The target is a nuclear transport factor 2 family protein from Streptomyces.

Target sequence: MTTDHEDKTAIADVLTRYSTAIDRRDWSLYRTCFTDDIQADFPTGAWKNLEDLASFMEEWHANLGLTVHHVNNIVITVDGDTATSRCYGNANIQTSREHPERVLNLHGFYDDTLVRTPDGWKISQRTAKVVSAVLEKSSELSLVSRP

Starting binder sequence: MTKQGAIILLIMNLMSYKNPGKNIYEQVKDKLTDKQKKAAEEMFAAKTKEEYNKAFYKFVDATLEAQ

Predicted structure:
């Protein structure tokens, strides 16, 4: 039996792994965040299973430049083998690789239901809401060091 | 929904070549500039992902210009 603190730590890891997976384009890691029957409701659509959700996300990000997703202000309530959470989500999205100065900035929140599985906590329901969205032209200077 | 909000929602849908949101475009096209409409129509007529992405880029550019 895990403590409340251990469960909250594990759930927060799932929420941040979502962001890491997207920004790395690691769609195998992305799939680890969700149950196979995830019910997802995003501004761009609704999905009733993981393969449809993950395939859409992969296709949506395929030709974008760099993306940076942040998850903040995480509030988690654990009730046995289920949990709910609210967190803020921010995304800075370069709309193409060729012109990285054209940036879509999204601010919003996720409302999640999670379930404990043999493979750890996973999101079973997610609603994503956008509070603000801004398309802008950023600085043309490169801010990324070379390998 | 505001004009700006509708255009941004359209952009988010246009990022998907597979399901580009043509119905959203038809709902908002009277709010778009000629450059935006031309770029969107090139996207919908594209025969390759590369053609689509080039036209999407023109749409984003036209949107920034109109702001």
């Amino acid at each position: 039996m895990t403590t409340d603190h251990e469960d909250k730590t594990a759930i927060a890891d799932v929420l941040t792994r979502y962001s890491t997976a997207i920004d790395r384009r690691d769609w195998s890691l992305y799939r680890t965040c969700f149950t196979d029957d995830i019910q997802a409701d995003f501004p761009t659509g609704a999905w009733k299973n993981l393969e449809d959700l993950a395939s859409f996300m992969e296709e949506w990000h395929a030709n974008l430049g760099l993306t940076v997703h942040h998850v903040n202000n995480i509030v988690i309530t654990v009730d046995g083998d289920t949990a709910t959470s609210r967190c803020y989500g921010n995304a800075n999205i370069q709309t193409s690789r060729e012109h990285p100065e054209r940036v879509l900035n999204l601010h919003g929140f996720y409302d999640d239901t999670l379930v404990r599985t043999p493979d750890g906590w996973k999101i079973s329901q997610r609603t994503a809401k956008v509070v603000s969205a801004v398309l802008e032209k950023s600085s043309e200077l490169s801010l990324v060091s070379r390998p | 929904m505001t004009k700006q909000g509708a255009i941004i929602l359209l952009i988010m849908n246009l990022m998907s070549y597979k399901n580009p949101g043509k119905n959203i475009y038809e709902q908002v096209k009277d709010k778009l500039t000629d450059k935006q409409k031309k770029a969107a129509e090139e996207m919908f007529a594209a025969k390759t992902k590369e053609e689509y992405n080039k036209a999407f880029y023109k749409f984003v550019d036209a949107t920034l210009e109109a702001q």

Every structure and every change in binding described here is a computational prediction, and none has been confirmed by measurement.

As a result of S16→F/L64→M in the starting binder, predicted affinity decreases sharply. Binder S16, in the loop after helix 1, originally hydrogen bonds to target E59, while binder L64, in helix 4, packs against target R102, L135 and E136. The mutant yields no reliable model of the complex. Phenylalanine adds bulk and lacks serine's hydroxyl, and methionine is longer and more flexible than leucine, so either could be responsible. The starting binder remains the parent sequence, the best design so far and the one on which the next mutant is built.

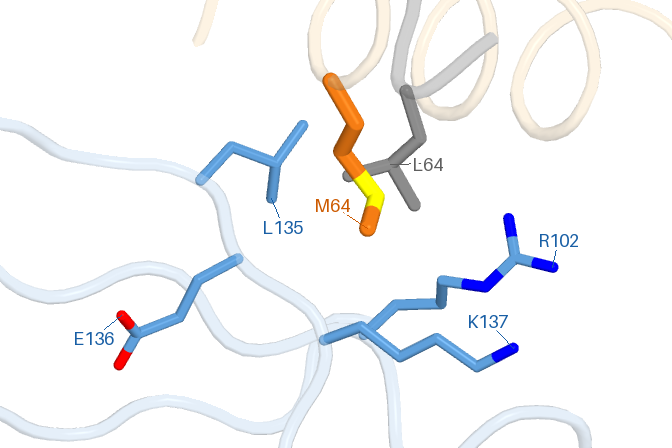
Binder L64→M beside target R102, L135, E136 and K137, with the old side chain in gray, the new one in orange and target residues in blue. The close-ups each come from a single predicted structure, whose polar contacts are dashed; the text goes by what most predictions agree on, which may be fewer bonds.

With L14→M applied, binding to the target is presumably enhanced. Neither leucine nor methionine at this helix 1 position makes a lasting contact with the target, so the contacts do not explain the gain. An indirect effect on the packing of the binder's own helices is possible. M14 becomes part of the parent sequence.

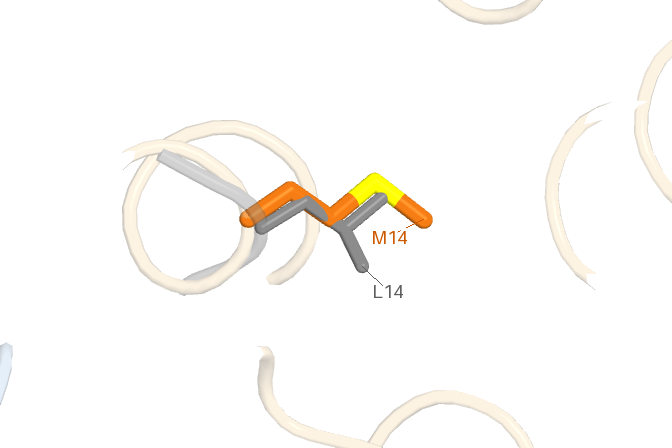
Binder L14→M, with no target residue close enough to be drawn.

Introduced into the parent sequence, L64→Y produces a large predicted loss in binding. Tyrosine keeps leucine's contacts with target R102, L135 and E136, reaches K137 and hydrogen bonds to the E136 backbone. Elsewhere, however, binder I8 trades target L104 for V134, and binder V60 and N53 lose their packing on target R102 and N63, respectively, although binder M15 gains target T95. The large ring may shift the way the binder sits, at a cost that its new contacts do not repay. Leucine is retained.

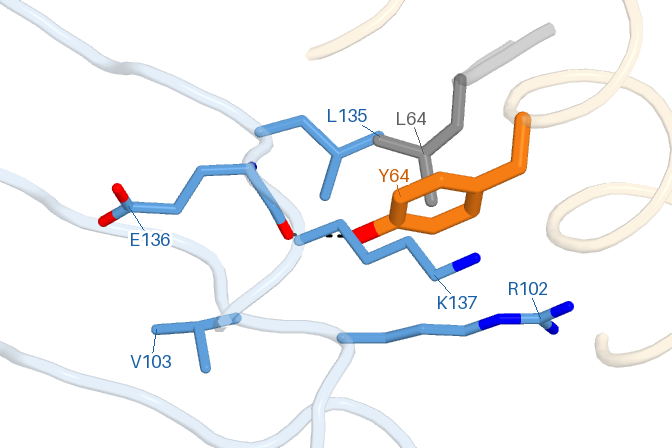
Binder L64→Y with target R102, V103, L135, E136 and K137.

As a result of I8→R/T63→E, computed affinity falls steeply. In the parent sequence, I8 in helix 1 lies against target L104, A133 and L135, and T63 in helix 4 also rests on that L135. No dependable binding pose emerges for the mutant. Both mutations bring a charge to a nonpolar patch, which probably offers little in return for the water that charged groups must shed, but their separate effects are unknown. Neither is kept.

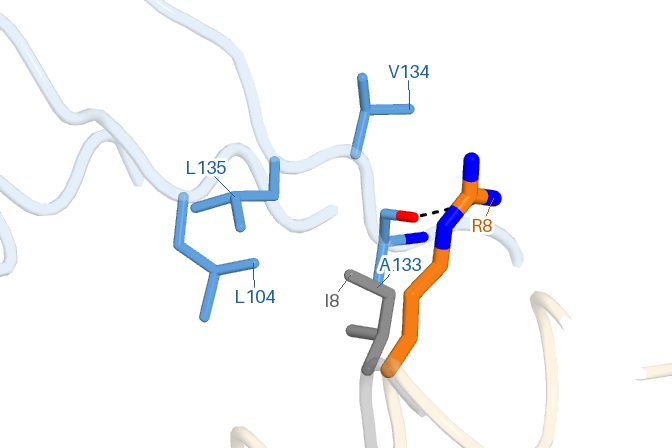
Binder I8→R with target L104, A133, V134 and L135.

With M15→L applied, binding is expected to be reduced. Leucine at this helix 1 position packs on target W60 and L64, just as methionine does, and the only contact lost is between binder I8 and target L104. The shorter, branched side chain may fit a little differently in this parent sequence, though the contacts give no firm explanation. M15 stays.

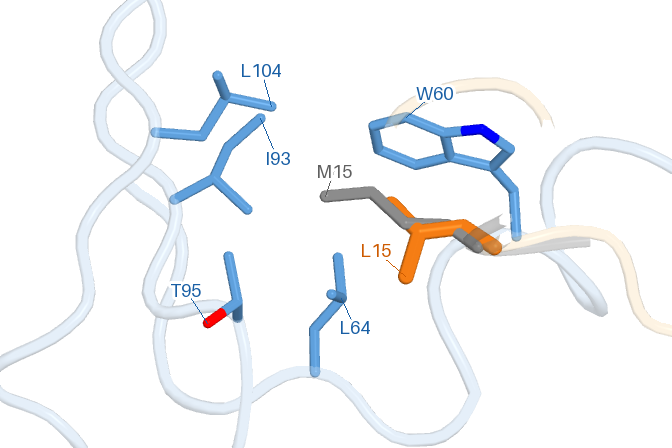
Binder M15→L with target W60, L64, I93, T95 and L104.

Introduced into the parent sequence, N53→Y/D61→E produces a modelled gain in binding. Both helix 4 positions keep their partners: Y53 packs on target N63, and E61 packs and forms a salt bridge with target R102. Binder V60 gains contact with target T95, while binder Y17 loses a backbone hydrogen bond to target E59. Tyrosine offers a broader packing surface and glutamate a longer reach, and either might help. Both mutations are carried forward.

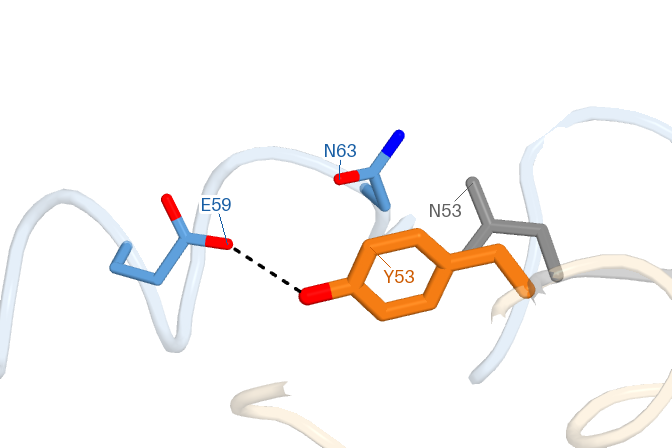
Binder N53→Y with target E59 and N63.

As a result of K49→Y/Q67→F, predicted affinity drops markedly. Position 49, in helix 4, has no persistent target contact with either side chain. Q67, the binder's last residue, hydrogen bonds to the backbone of target L135, whereas phenylalanine only packs against that residue. Binder V60 also loses target T95, and binder M15 gains it. Giving up the terminal hydrogen bond is a plausible cost, although an indirect effect of Y49 cannot be excluded. The parent sequence is unchanged.

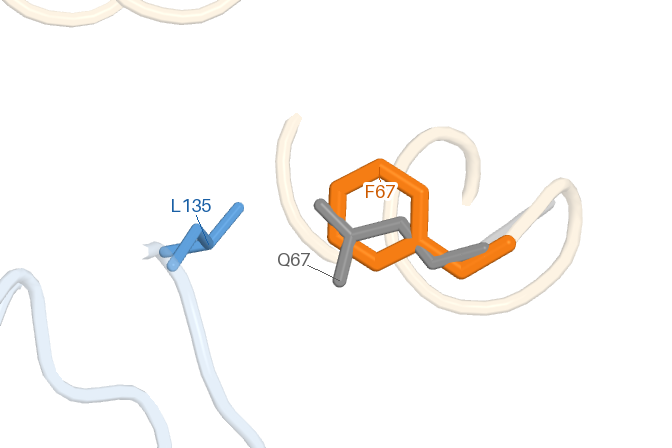
Binder Q67→F with target L135.

With E61→V/L64→Q applied, binding is presumably weakened. Valine cannot form glutamate's salt bridge and only grazes target R102. Glutamine at binder position 64 hydrogen bonds to target R102 and the E136 backbone and still packs on R102 and L135, but no longer on E136 or K137. Nearby, binder Y57 exchanges its contacts with target N63 and S96 for one with H99. The new hydrogen bonds seem not to make up for the lost charge pair and nonpolar surface, and both mutations are discarded.

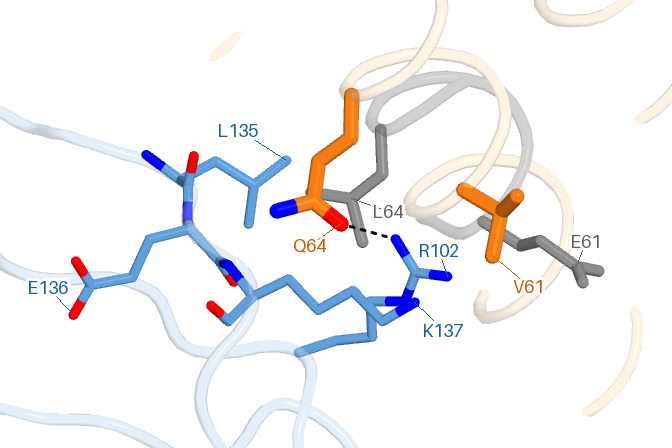
Binder E61→V/L64→Q with target R102, L135, E136 and K137.

Introduced into the parent sequence, L9→T/S16→V produces a computed loss in binding. L9 in helix 1 packs on target P43, a contact that the smaller threonine does not hold. S16 only brushes target F56, E59 and W60 in this parent sequence, and valine packs against them more fully, yet neighboring binder Y17 loses its packing on E59. The loss could come from uncovering the proline or from placing a branched side chain in the loop. Neither mutation is adopted.

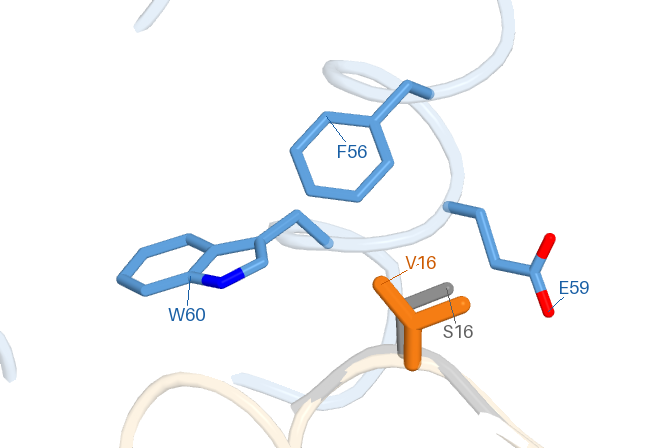
Binder S16→V with target F56, E59 and W60.

As a result of M15→H/V60→M, modelled affinity decreases greatly. Binder M15 normally lies on target W60 and L64, and binder V60, in helix 4, fits against target T95, R102 and L135. The mutant cannot be placed on the target with confidence. A polar imidazole may suit the first, hydrophobic site poorly, and a long methionine may crowd the second, but the pair does not reveal which matters more. M15 and V60 remain.

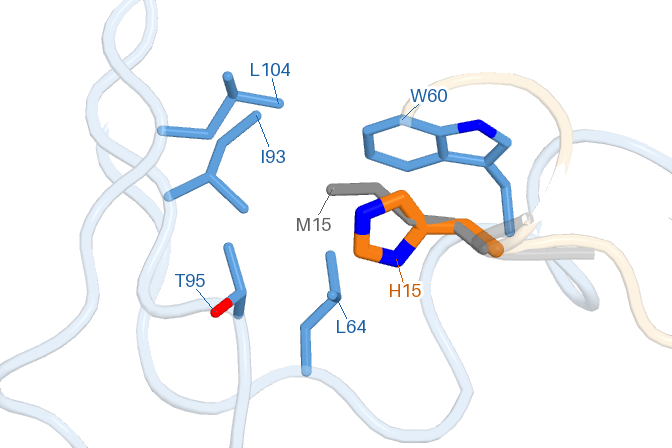
Binder M15→H with target W60, L64, I93, T95 and L104.

With S16→G applied, predicted binding is reduced. Glycine keeps serine's faint contact with target E59 and W60 but not with F56. Elsewhere, binder V60 loses target T95 and binder Y57 gains a backbone hydrogen bond to target R102. Since phenylalanine and valine also appear in poorer mutants, a small polar side chain may suit this loop best, perhaps by steadying it without crowding. Serine is retained.

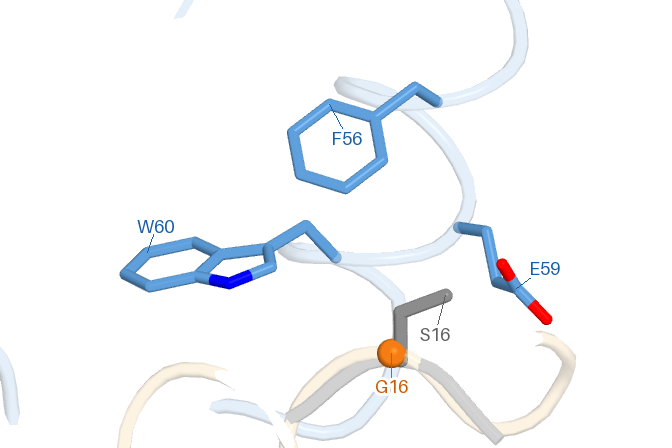
Binder S16→G with target F56, E59 and W60.

Introduced into the parent sequence, M12→T/L64→H produces a severe loss in predicted binding. M12 in helix 1 packs on target T44, W60 and L106, and its backbone hydrogen bonds to W60. Binder L64 lies against target R102, L135, E136 and K137. No credible complex is obtained once both are replaced. Threonine is probably too short to fill methionine's place, and histidine puts a polar ring where leucine fits, so either could disrupt the interface. Both are rejected.

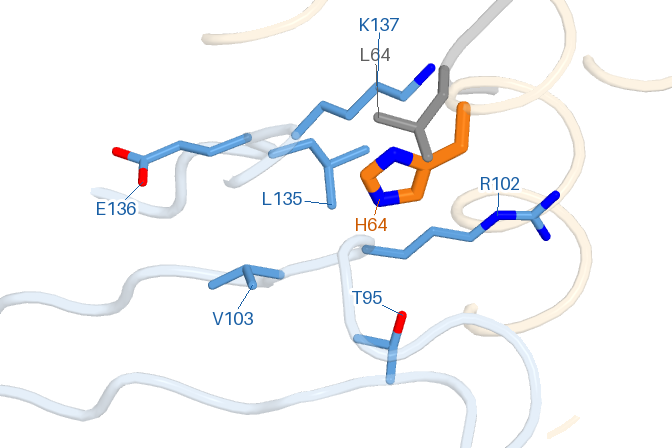
Binder L64→H with target T95, R102, V103, L135, E136 and K137.

As a result of L9→Q/L64→Y, affinity is predicted to decrease sharply. Q9 replaces packing on target P43 with a hydrogen bond to its backbone. Y64 retains leucine's partners and hydrogen bonds to the backbone of target V103 and E136, but binder V60 loses its packing on target T95, R102 and L135. Because L64→Y alone also causes a large computed loss, tyrosine is the likelier cause, perhaps by lifting the neighboring turn of helix 4 off the target. The parent sequence stands.

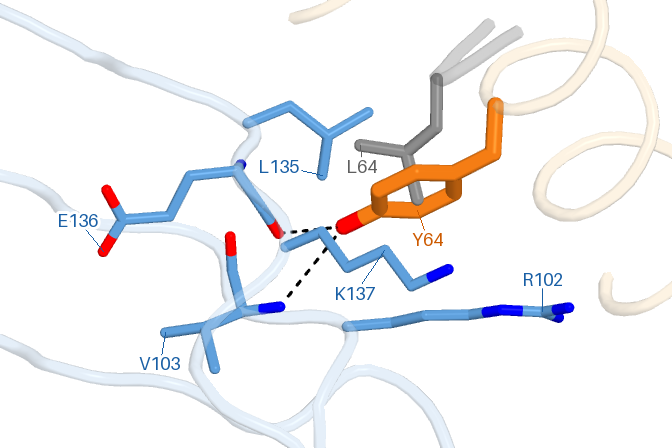
Binder L64→Y with target R102, V103, L135, E136 and K137.

With Y57→D/K58→D applied, binding is presumably enhanced. Y57 in helix 4 packs on target S96 and hydrogen bonds to the backbone of target N63. Aspartate instead hydrogen bonds to S96, packs on target H99 and makes a backbone hydrogen bond with target R102, although it lies near the like charge of target E98. Position 58 has no stable target contact before or after. Binder M15 and F56 now pack on target T95 in place of binder V60, and binder Y17 regains its backbone hydrogen bond to target E59. A short polar side chain may let helix 4 settle against this target loop, though D58 could contribute indirectly. Both aspartates enter the parent sequence.

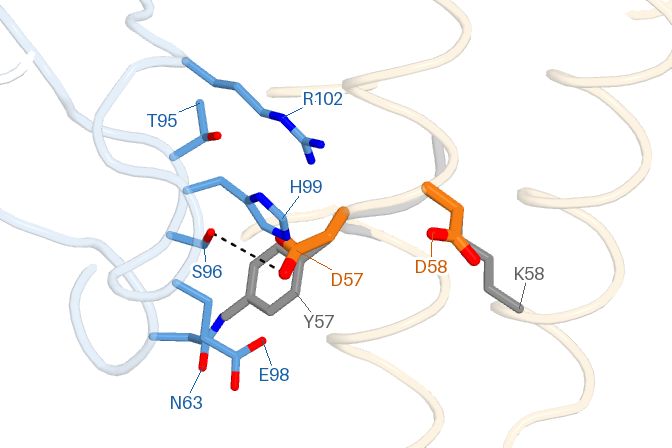
Binder Y57→D/K58→D with target N63, T95, S96, E98, H99 and R102.

Introduced into the parent sequence, L9→M produces essentially no net change in predicted binding. Leucine now makes only glancing contact with target P43, and methionine does the same. Binder M15 loses target T95 and binder E61 loses a salt bridge to target K137, with little apparent cost. This marginal position seems to accept either nonpolar side chain, and L9 is kept.

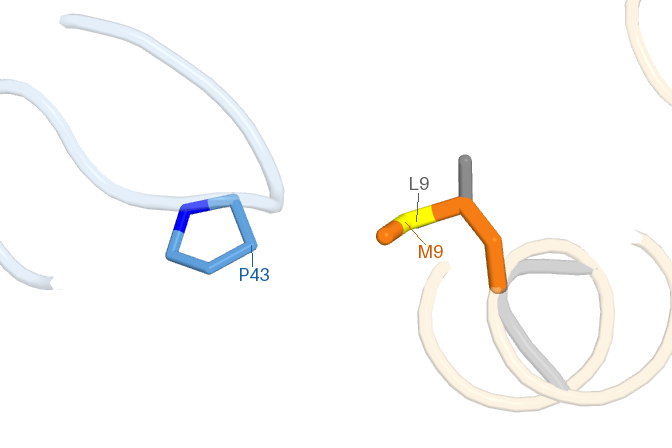
Binder L9→M with target P43.

As a result of E61→D, computed affinity holds about level. Glutamate forms salt bridges with target R102 and K137, while the shorter aspartate keeps only the packing and salt bridge with R102. Binder M15 again loses target T95. The pairing with K137 therefore looks dispensable, and the earlier gain from N53→Y/D61→E may owe more to the tyrosine, although the parent sequence has changed since then. E61 stays.

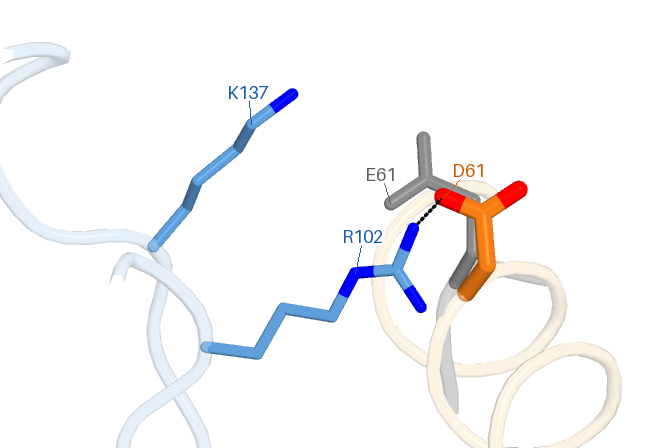
Binder E61→D with target R102 and K137.

With I8→G/K18→A applied, binding is expected to be reduced. I8 packs on target L104 and L135, whereas glycine merely skims target A133. In the binder loop, A18 preserves the backbone hydrogen bond to target E59 but loses lysine's packing on it. Binder I11 gains target L135, and binder M12 gains target P43 and V130, as though helix 1 were adjusting to the gap. Both mutations remove side-chain surface, and glycine can also destabilize a helix, so the loss cannot be assigned to one. Neither is carried forward.

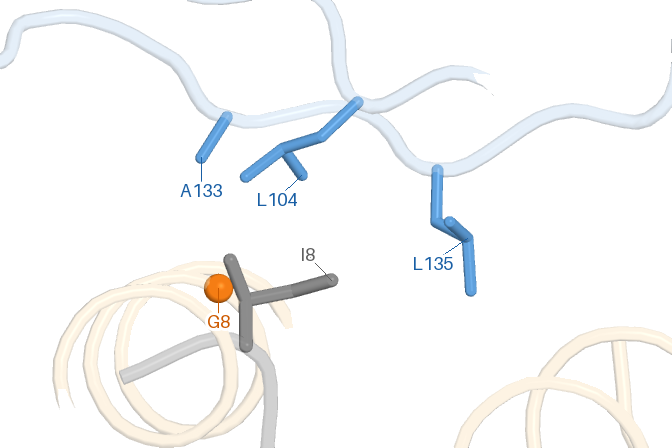
Binder I8→G with target L104, A133 and L135.

Introduced into the parent sequence, I11→L/M15→L produces little net change in modelled binding. I11 in helix 1 lightly touches target L135, and leucine adds an equally faint contact with target L104. L15 keeps target W60 and L64 but not T95. Binder I8 again loses target L104, while binder S16 gains target F56. The earlier penalty for M15→L does not show here, perhaps because L11 or the intervening mutations offset it. The parent sequence is retained.

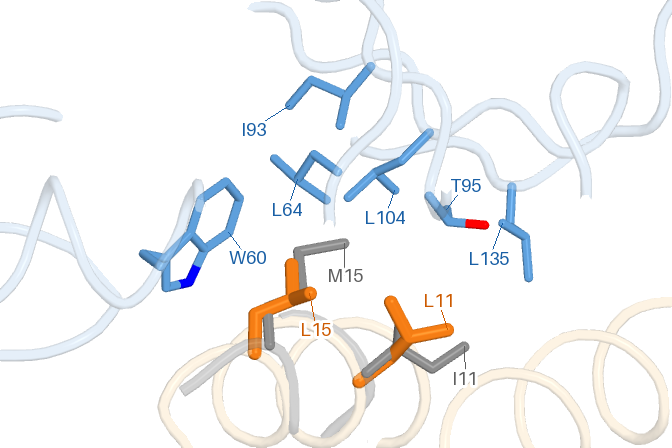
Binder I11→L/M15→L with target W60, L64, I93, T95, L104 and L135.

The best design overall carries L14→M/N53→Y/Y57→D/K58→D/D61→E. It is predicted to bind far better than the starting binder, and its interface is modelled with confidence.

Final binder sequence: MTKQGAIILLIMNMMSYKNPGKNIYEQVKDKLTDKQKKAAEEMFAAKTKEEYYKAFDDFVEATLEAQ

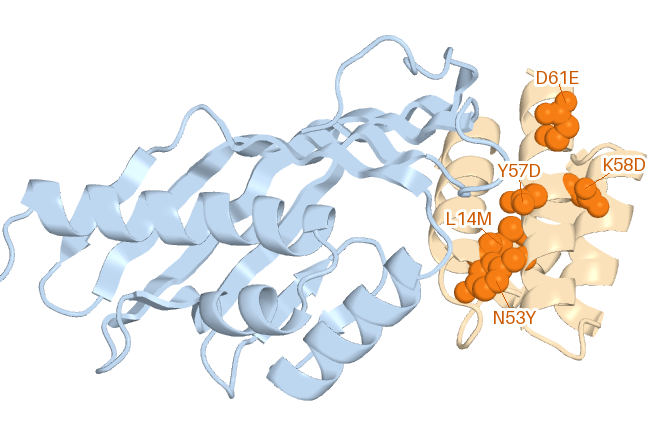
The whole final complex, with the target in pale blue, the binder in pale orange and the side chains that differ from the start as orange spheres.

Against this target, the predictions favor nonpolar side chains of well-matched size on helices 1 and 4. Binder I8 covers target L104 and L135, binder M12 lies on target T44 and L106, and binder M15 rests on target W60, L64 and T95, where leucine is tolerated only in some contexts. Binder V60 and L64 pack against target R102 and L135, with binder T63 also on L135. Every mutant that replaces binder L64 fares worse, with the clearest evidence against tyrosine.

Around this core, the predictions favor serine at binder position 16, in a loop whose backbone hydrogen bonds to target E59, and either acidic residue at 61 to pair with target R102. They also favor tyrosine at 53 against target N63, aspartate at 57 beside target S96 and H99, and the original glutamine at 67 on the backbone of target L135, although the evidence for each comes from paired mutations. M14 helps without any steady target contact. The changes to avoid appear to be charges on the patch around target L104 and L135, polar or much smaller replacements for the nonpolar residues of helix 1, and bulky rings that add hydrogen bonds while disturbing their neighbors' packing.